The target is the TY-Chap N-terminal domain-containing protein from Nocardia.

Target sequence: MTDWDRFEAGLAEELAMLPAGALVTIDTKAPDTEPGFAQFAQFEGKVLAELGAYADLDRDVGLNAPGAPLVLATGWHPPDQSDRDNWWVELPWPITSAIYRELAAMVVIGLRDAFHVSGPARLVYRAWNSKAGNRPFDLPLLGIEKL

Starting minibinder sequence: PSDLEVEILRSKSAFWPDPDGDDDDPGRAILYEVRARVDGRERRARVPVPRPDGDRARVPEPSADDLAEIRRILAERLRR

Computed backbone of the complex, before any changes:
């Protein structure tokens, strides 16, 4: 079982337990130039997941960025200059454990394979709840550093 | 410091806590990855610039106000 397999399973478990109002960001560490990130918002009736990479200021992003064919083929919807800054999916809530595992797999393919994050040890997370005064909370099953 | 050189390298749009925000719309920031140089020393940093009105459009370059805020944050960090 690889480090990415462990991260994937933990991510699926933690996403399944998020309360309404939960916001999660997963990013690479600051001294690390690996560009990939993922983030999640849990609403009352849906889950929003976003995936992306830091973009050079003078380059196209989204469909023209490196890795875009794989991200698109994985099932992510592309960024939209009028509405969406990052790759995205929205899912109804509640959903089954199998669907959470599928979402976590999509995230890992994006980070590992499209954006070349070398391992989950390169990742950090933030988690807070906008319905609870933006108070932070723990996601210990991610197995990565909390900011 | 007037000798602080800042180069904006990359950016991303991220969820970010908004103390004045609505429950149904996550707050956002543009996180700028910068190269800062002072006295020949160089380091990289990520500097958040909150987006209070929730505009989700891609923002390729910081405004003059954003640049001033980035410089202020970096100057504070370098004093530590």
């Amino acid at each position: 079982m690889t480090d990415w397999d462990r991260f994937e399973a933990g991510l699926a478990e933690e996403l399944a337990m998020l309360p309404a109002g939960a916001l999660v960001t997963i990013d690479t560490k600051a001294p690390d130039t690996e560009p990939g990130f993922a983030q999640f918002a849990q609403f009352e009736g849906k889950v929003l997941a976003e995936l992306g990479a830091y973009a050079d200021l003078d380059r196209d992003v989204g469909l023209n960025a490196p890795g875009a064919p794989l991200v698109l083929a994985t099932g992510w919807h592309p960024p939209d200059q009028s509405d969406r800054d990052n790759w995205w999916v929205e899912l109804p809530w509640p959903i089954t454990s199998a669907i959470y595992r599928e979402l976590a797999a999509m995230v890992v393919i994006g980070l590992r394979d499209a954006f070349h994050v070398s391992g989950p040890a390169r990742l950090v997370y933030r988690a807070w709840n906008s319905k609870a005064g933006n108070r932070p909370f723990d996601l210990p099953l991610l197995g990565i550093e909390k900011l | 410091p007037s000798d602080l050189e800042v180069e904006i390298l990359r950016s991303k749009s991220a969820f970010w806590p908004d103390p004045d925000g609505d429950d149904d719309d996550p707050g956002r920031a543009i996180l700028y990855e910068v190269r800062a140089r002072v006295d020949g020393r160089e380091r990289r940093a990520r500097v958040p610039v909150p987006r209070p009105d929730g505009d989700r459009a891609r923002v390729p370059e910081p405004s003059a106000d954003d640049l001033a805020e980035i410089r202020r944050i970096l100057a504070e960090r370098l004093r530590r």

All structures and binding effects described here come from computational predictions of the complex, and none is measured.

The first design makes the edit A14F in the binder's first strand, where A14 only grazes target Q39. When placed in the starting template, A14F is predicted to shift binding unfavorably. F14 merely brushes target T25 and Q39, so the ring appears to add bulk without finding a pocket. The edit is dropped.

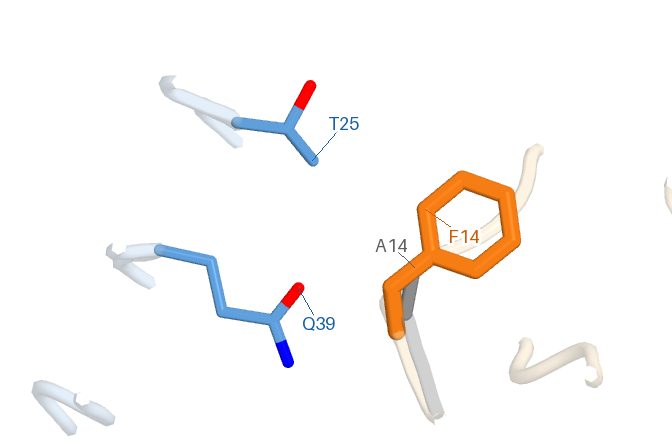
A14F beside target T25 and Q39, with the old side chain in gray, the new one in orange and target residues in blue. Dashes in these pictures mark polar contacts in a single prediction; the discussion ignores those that don't recur across predictions.

The next design combines K12E, E33V and E61Q. Binder K12 forms a salt bridge with target D27 and rests against F37 and Y54, while E33 and E61 lightly contact target Y54 and L57, respectively. If these edits are made, binding is likely to be poorer. V33 and Q61 pack against target P31 and L57, but E12 puts a negative charge beside target D27. Repulsion plausibly outweighs the added packing, and the template stays.

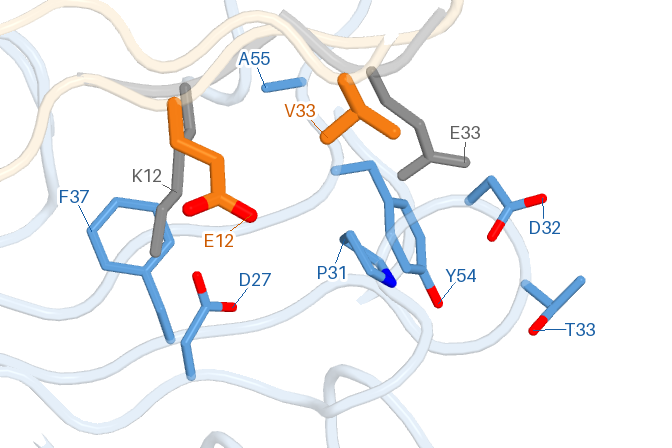
K12E and E33V with target D27, P31, F37 and Y54.

E33Q alone neutralizes the second-strand glutamate that grazes target Y54. Its predicted effect on binding is favorable. Q33 packs against target P31 and hydrogen-bonds to D32, and binder R10 gains a salt bridge to that aspartate. An amide probably suits this acidic loop better than a carboxylate does. This design becomes the template.

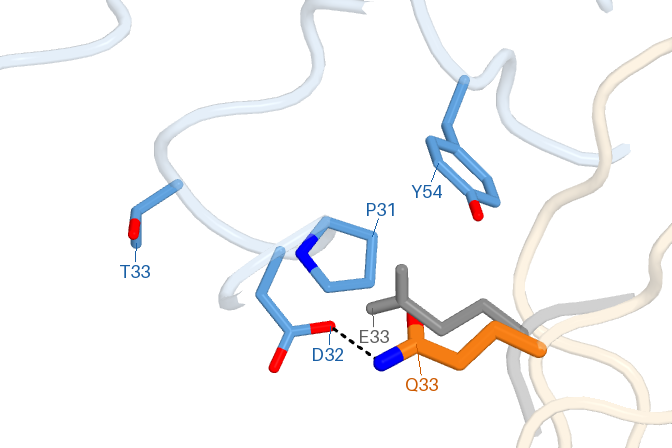
E33Q with target P31, D32 and Y54.

S11A, K12R and R44Q are introduced together. Binder S11 pairs its backbone with target A55, while K12 and R44 form salt bridges with target D27 and D32, respectively. Of the template and the variant, the better predicted binder is the variant. A11 keeps the backbone pairing, and Q44 trades the salt bridge for packing on target P31. R12 retains the lysine's contacts and adds a hydrogen bond to target Q39. Arginine's broader hydrogen-bonding group may help, but no edit can be credited separately. All three enter the template.

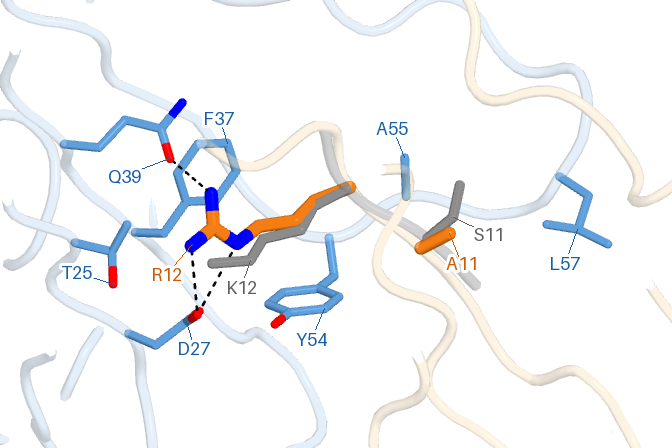
K12R and S11A with target D27, F37, Q39, Y54 and A55.

Another design carries A14L, A57V and V59I. Binder A14 lies at the edge of target Q39. In a binder loop, A57 and V59 pair their backbones with target V61 and D58, and pack against target P79 and D80 and against L57, respectively. Placed in the template, the edits shift predicted binding sharply for the worse. Both backbone pairings disappear, and all three new residues make only glancing contact. The larger branched side chains may keep the loop from seating, and none is kept.

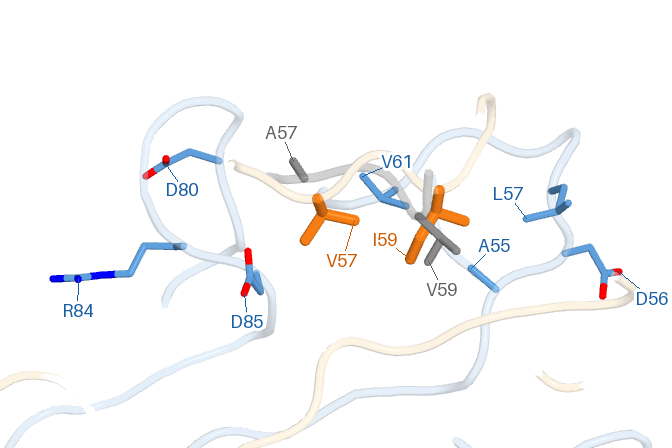
V59I and A57V with target A55, L57, V61, D80 and D85.

S13R replaces a first-strand serine that hydrogen-bonds to target D85 and, through its backbone, to N86. With this edit, binding is expected to be much poorer. R13 loses those bonds and only skims target D83. Although the surface is acidic, the site seems to need a small polar group more than a long cation. Serine stays.

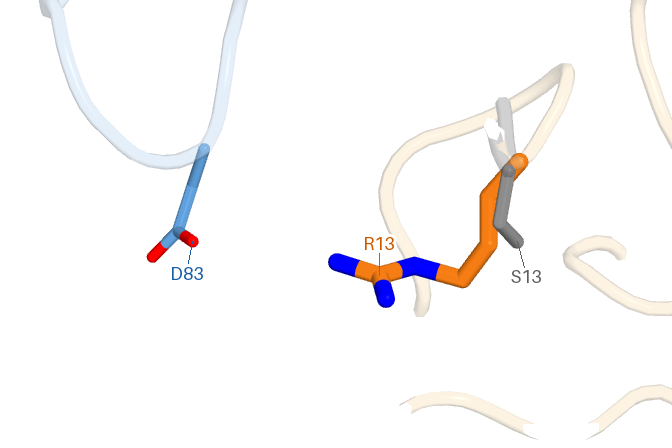
S13R near target D83, with the old binder laid onto the new pose.

G21P alters a binder loop glycine that has no stable contact with the target. The computed effect on binding is favorable. The P21 backbone hydrogen-bonds to target K131, and binder R10 gains bonds to the target P31 and Y54 backbones and a salt bridge with D56, although binder F15 loses some contact. Proline may stiffen the loop in a useful shape. It joins the template.

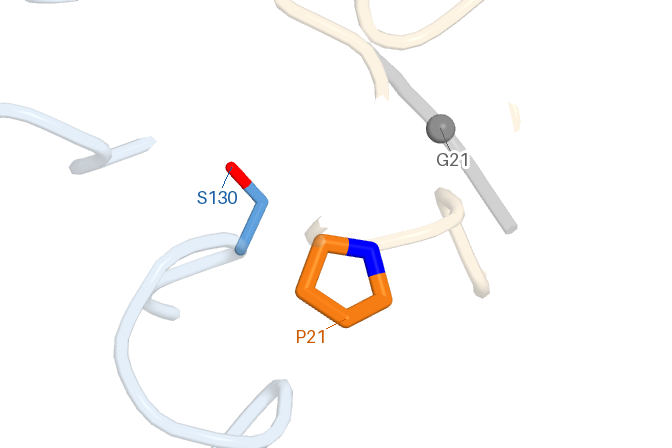
G21P near target S130, with the old binder laid onto the new pose.

A11L, R12K and F15Y all fall in the first strand. Binder A11 pairs with target A55, R12 bridges to target D27, and F15 nestles among target L23, Q39, F40, A41 and W128. Between template and variant, the predictions strongly prefer the template. The binder shifts position, L11 and Y15 make no lasting contact, and K12 pairs with target D85 instead. Since lysine served in earlier templates, the bulk of L11 or the hydroxyl of Y15 is the likelier cause.

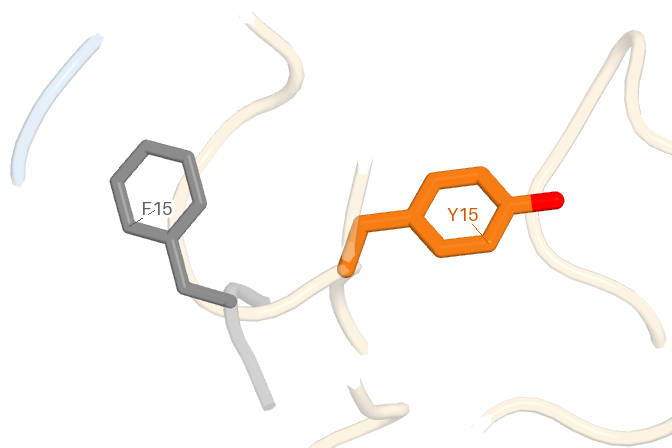
F15Y, with the old binder laid onto the new pose and no target residue close enough to draw.

The following design has F15K, R56Y and E61R. Binder F15 occupies the patch around target L23 and W128, R56 engages target Q81, S82 and D85, and E61 lies against target L57. In the template, these edits are predicted to weaken binding greatly. No reliable complex emerges, so new contacts cannot be assigned. A charge in the largely nonpolar F15 site and loss of the R56 salt bridge are both plausible causes. The edits are discarded.

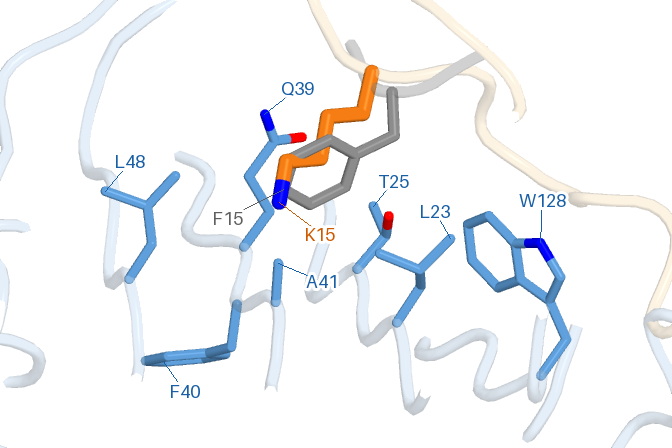
F15K among target L23, Q39, F40, A41 and W128, with the variant laid onto the template's pose.

D24Q removes the charge from a binder loop residue that forms a salt bridge with target K131. If it is made, binding is likely to be comparable. Q24 only brushes target F43 and K131, which suggests that the salt bridge contributes little. The template retains D24.

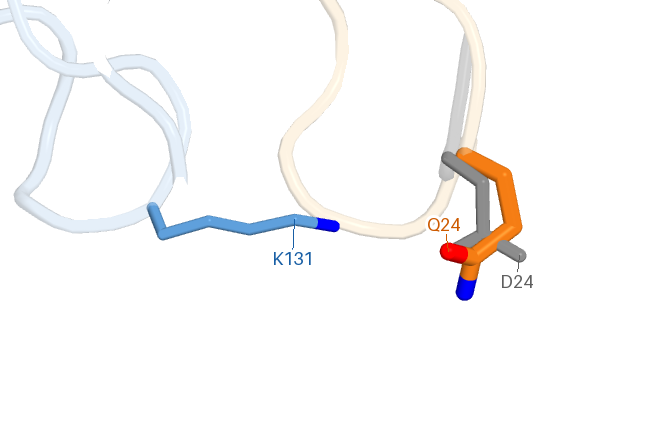
D24Q beside target K131.

L9K, D22E and A57L come next. Binder L9 and D22 graze target L57 and K131, respectively, while A57 pairs its backbone with target V61 and D80. The modelled effect on binding is detrimental. K9 makes only light contact and E22 none that persists. Binder L57 packs against target P79, D80 and Q81 but loses the backbone bond to D80. As with valine, a larger residue here may displace the loop, though neither is tested alone. The template is unchanged.

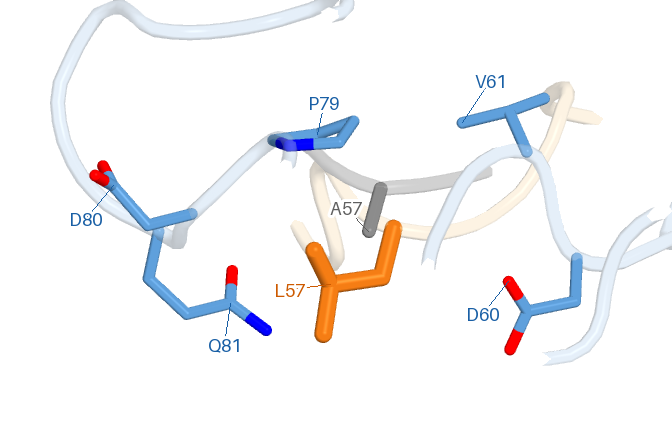
A57L with target V61, P79, D80 and Q81.

A11R, R28A and R56H form one design. Binder A11 pairs with target A55, R28 forms salt bridges with target E50 and D85, and R56 also bridges to D85. Of the two designs, the template is by far the better predicted binder. R11 keeps the pairing and reaches target L57, but A28 loses contact and H56 scarcely meets target D85. Removing two cations from this acidic patch may be costly, although R11 could also be responsible.

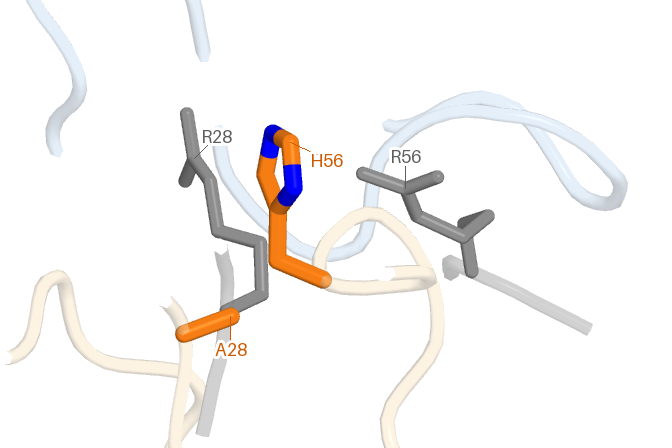
R56H and R28A, with the old binder laid onto the new pose and no target residue close enough to draw.

R10L replaces a first-strand arginine that hydrogen-bonds to the backbones of target P31, D32 and Y54 and forms a salt bridge with D56. When placed in the template, it causes a large unfavorable shift in computed binding. L10 packs against the same residues but supplies none of the polar bonds. Filling the space is apparently not enough at a site lined with carbonyls and carboxylates, and arginine remains.

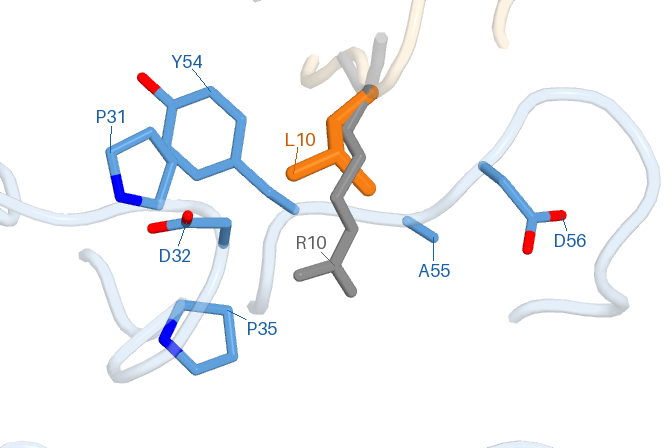
R10L with target P31, D32, Y54, A55 and D56.

P60A changes a binder loop proline in slight contact with target L57. With this edit, binding is predicted to be poorer. A60 grazes target L57 and D58, and binder R10 loses its bonds to the target backbone. The local contacts do not explain the result, though proline may help shape the loop. P60 is kept.

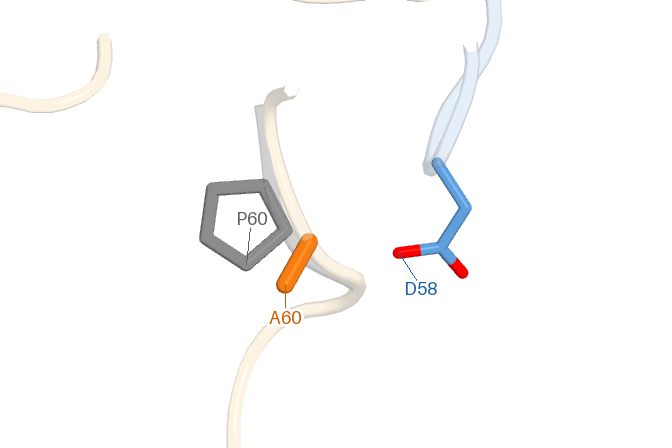
P60A near target D58.

F15I, W16I and D55L are applied together. Binder F15 fills its mostly nonpolar site, W16 skims target W128, and D55 lies against target Q81. The predicted effect on binding is strongly detrimental. I15 still meets target L23, Q39 and W128 but no longer packs on F40 or A41. I16 remains marginal, and L55 contacts target D85. Incomplete filling of the F15 site is a plausible but unisolated cause, and the template stands.

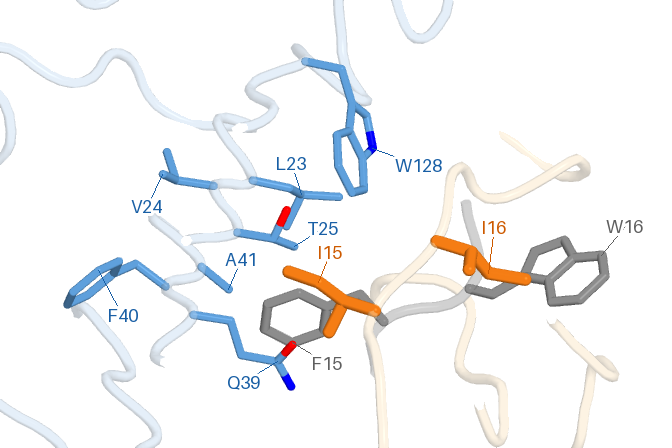
F15I and W16I with target L23, Q39, F40, A41 and W128.

P21L replaces the binder proline whose backbone bonds to target K131. Of the template and this variant, the template is expected to bind better. L21 has no persistent contact, and binder R10 loses its bonds to the target backbone. Proline thus outperforms both glycine and leucine, consistent with a role in constraining the loop.

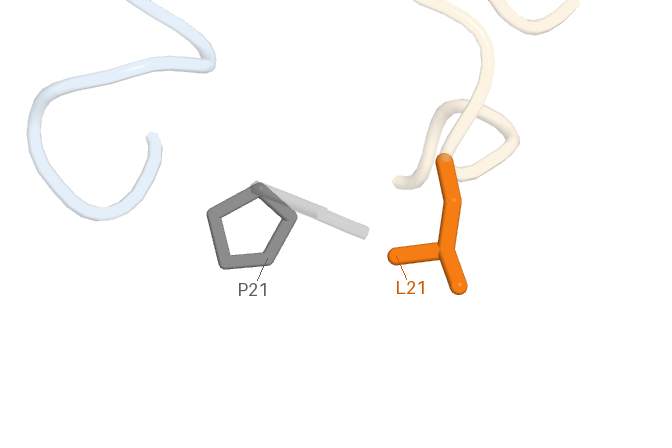
P21L, with the old binder laid onto the new pose and no target residue close enough to draw.

A11R is now made alone, at the alanine paired with target A55. Placed in the template, it shifts modelled binding far in the unfavorable direction. R11 keeps the pairing, packs against target L57 and hydrogen-bonds to the target A55, D56 and R59 backbones. However, binder A57 loses its hold on target P79 and D80. The long side chain seems to gain its contacts at the expense of the binder loop, so alanine stays.

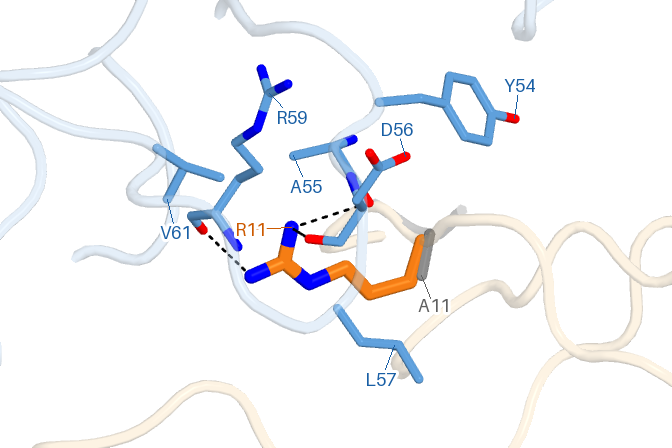
A11R with target A55, D56, L57 and R59.

L9F, P19L and R56L make up a further design. Binder L9 grazes target L57, P19 rests on target S130 and N134, and R56 pairs with the target Q81 backbone and bridges to D85. If these edits are made, binding is likely to be much poorer. F9 and L19 make only light contact, and L56 keeps just the packing against target D85. Lost anchoring in both binder loops probably contributes, and the edits are set aside.

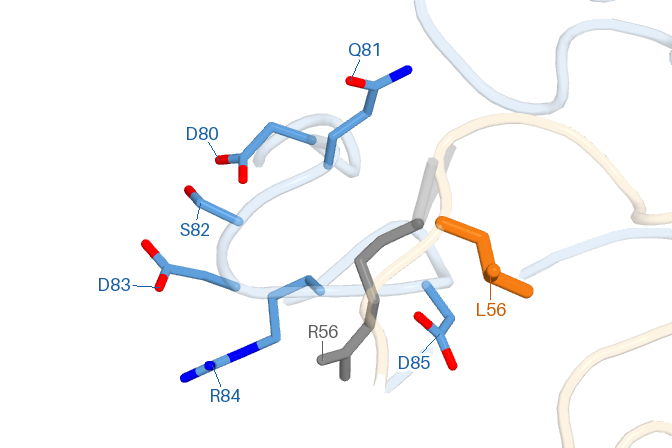
R56L with target Q81, S82 and D85.

R46I replaces a third-strand arginine that forms a salt bridge with target D27, hydrogen-bonds to T28 and Y54, and packs against P31 and Y54. The computed effect on binding is detrimental. I46 retains only the packing on target Y54, suggesting that arginine's reach and polar tip both matter. R46 is retained.

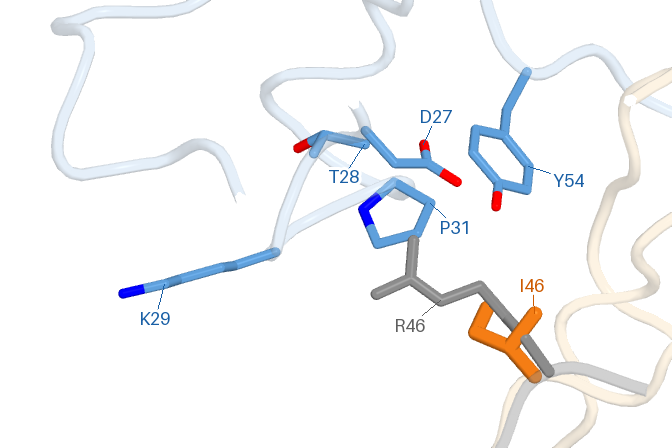
R46I with target D27, T28, P31 and Y54.

The best design overall carries S11A, K12R, G21P, E33Q and R44Q. Its interface is modelled with confidence, and it is predicted to bind far better than the starting design.

Final sequence: PSDLEVEILRARSAFWPDPDPDDDDPGRAILYQVRARVDGRERQARVPVPRPDGDRARVPEPSADDLAEIRRILAERLRR

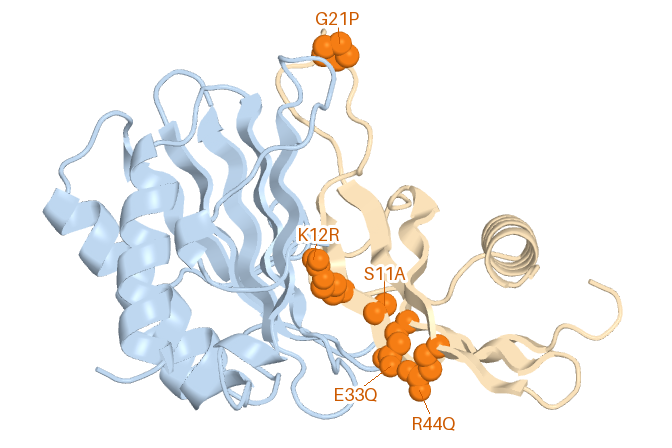
The final complex, with the target in pale blue, the binder in pale orange and side chains that differ from the start as orange spheres.

Against this largely acidic surface, the predictions favor a binder whose first strand pairs with target A55 and presents well-placed arginines. Binder R10 serves target D56 and nearby backbone carbonyls, and R12 and R46 serve target D27. Binder R28 and R56 meet target D85, although their support comes only from combined edits, as does the case for phenylalanine at binder position 15 against target L23, F40, A41 and W128.

The predictions also favor small residues at binder positions 11, 13 and probably 57, with serine at 13 to bond target D85. They prefer neutral glutamine at binder position 33, beside target D32, and prolines at binder loop positions 21 and 60. They disfavor acidic side chains facing target D27 or D32, aliphatic replacements for the anchoring arginines, and added bulk at binder position 14. Positive charge is not favored everywhere: arginine at binder position 11 or 13 is predicted to weaken binding greatly.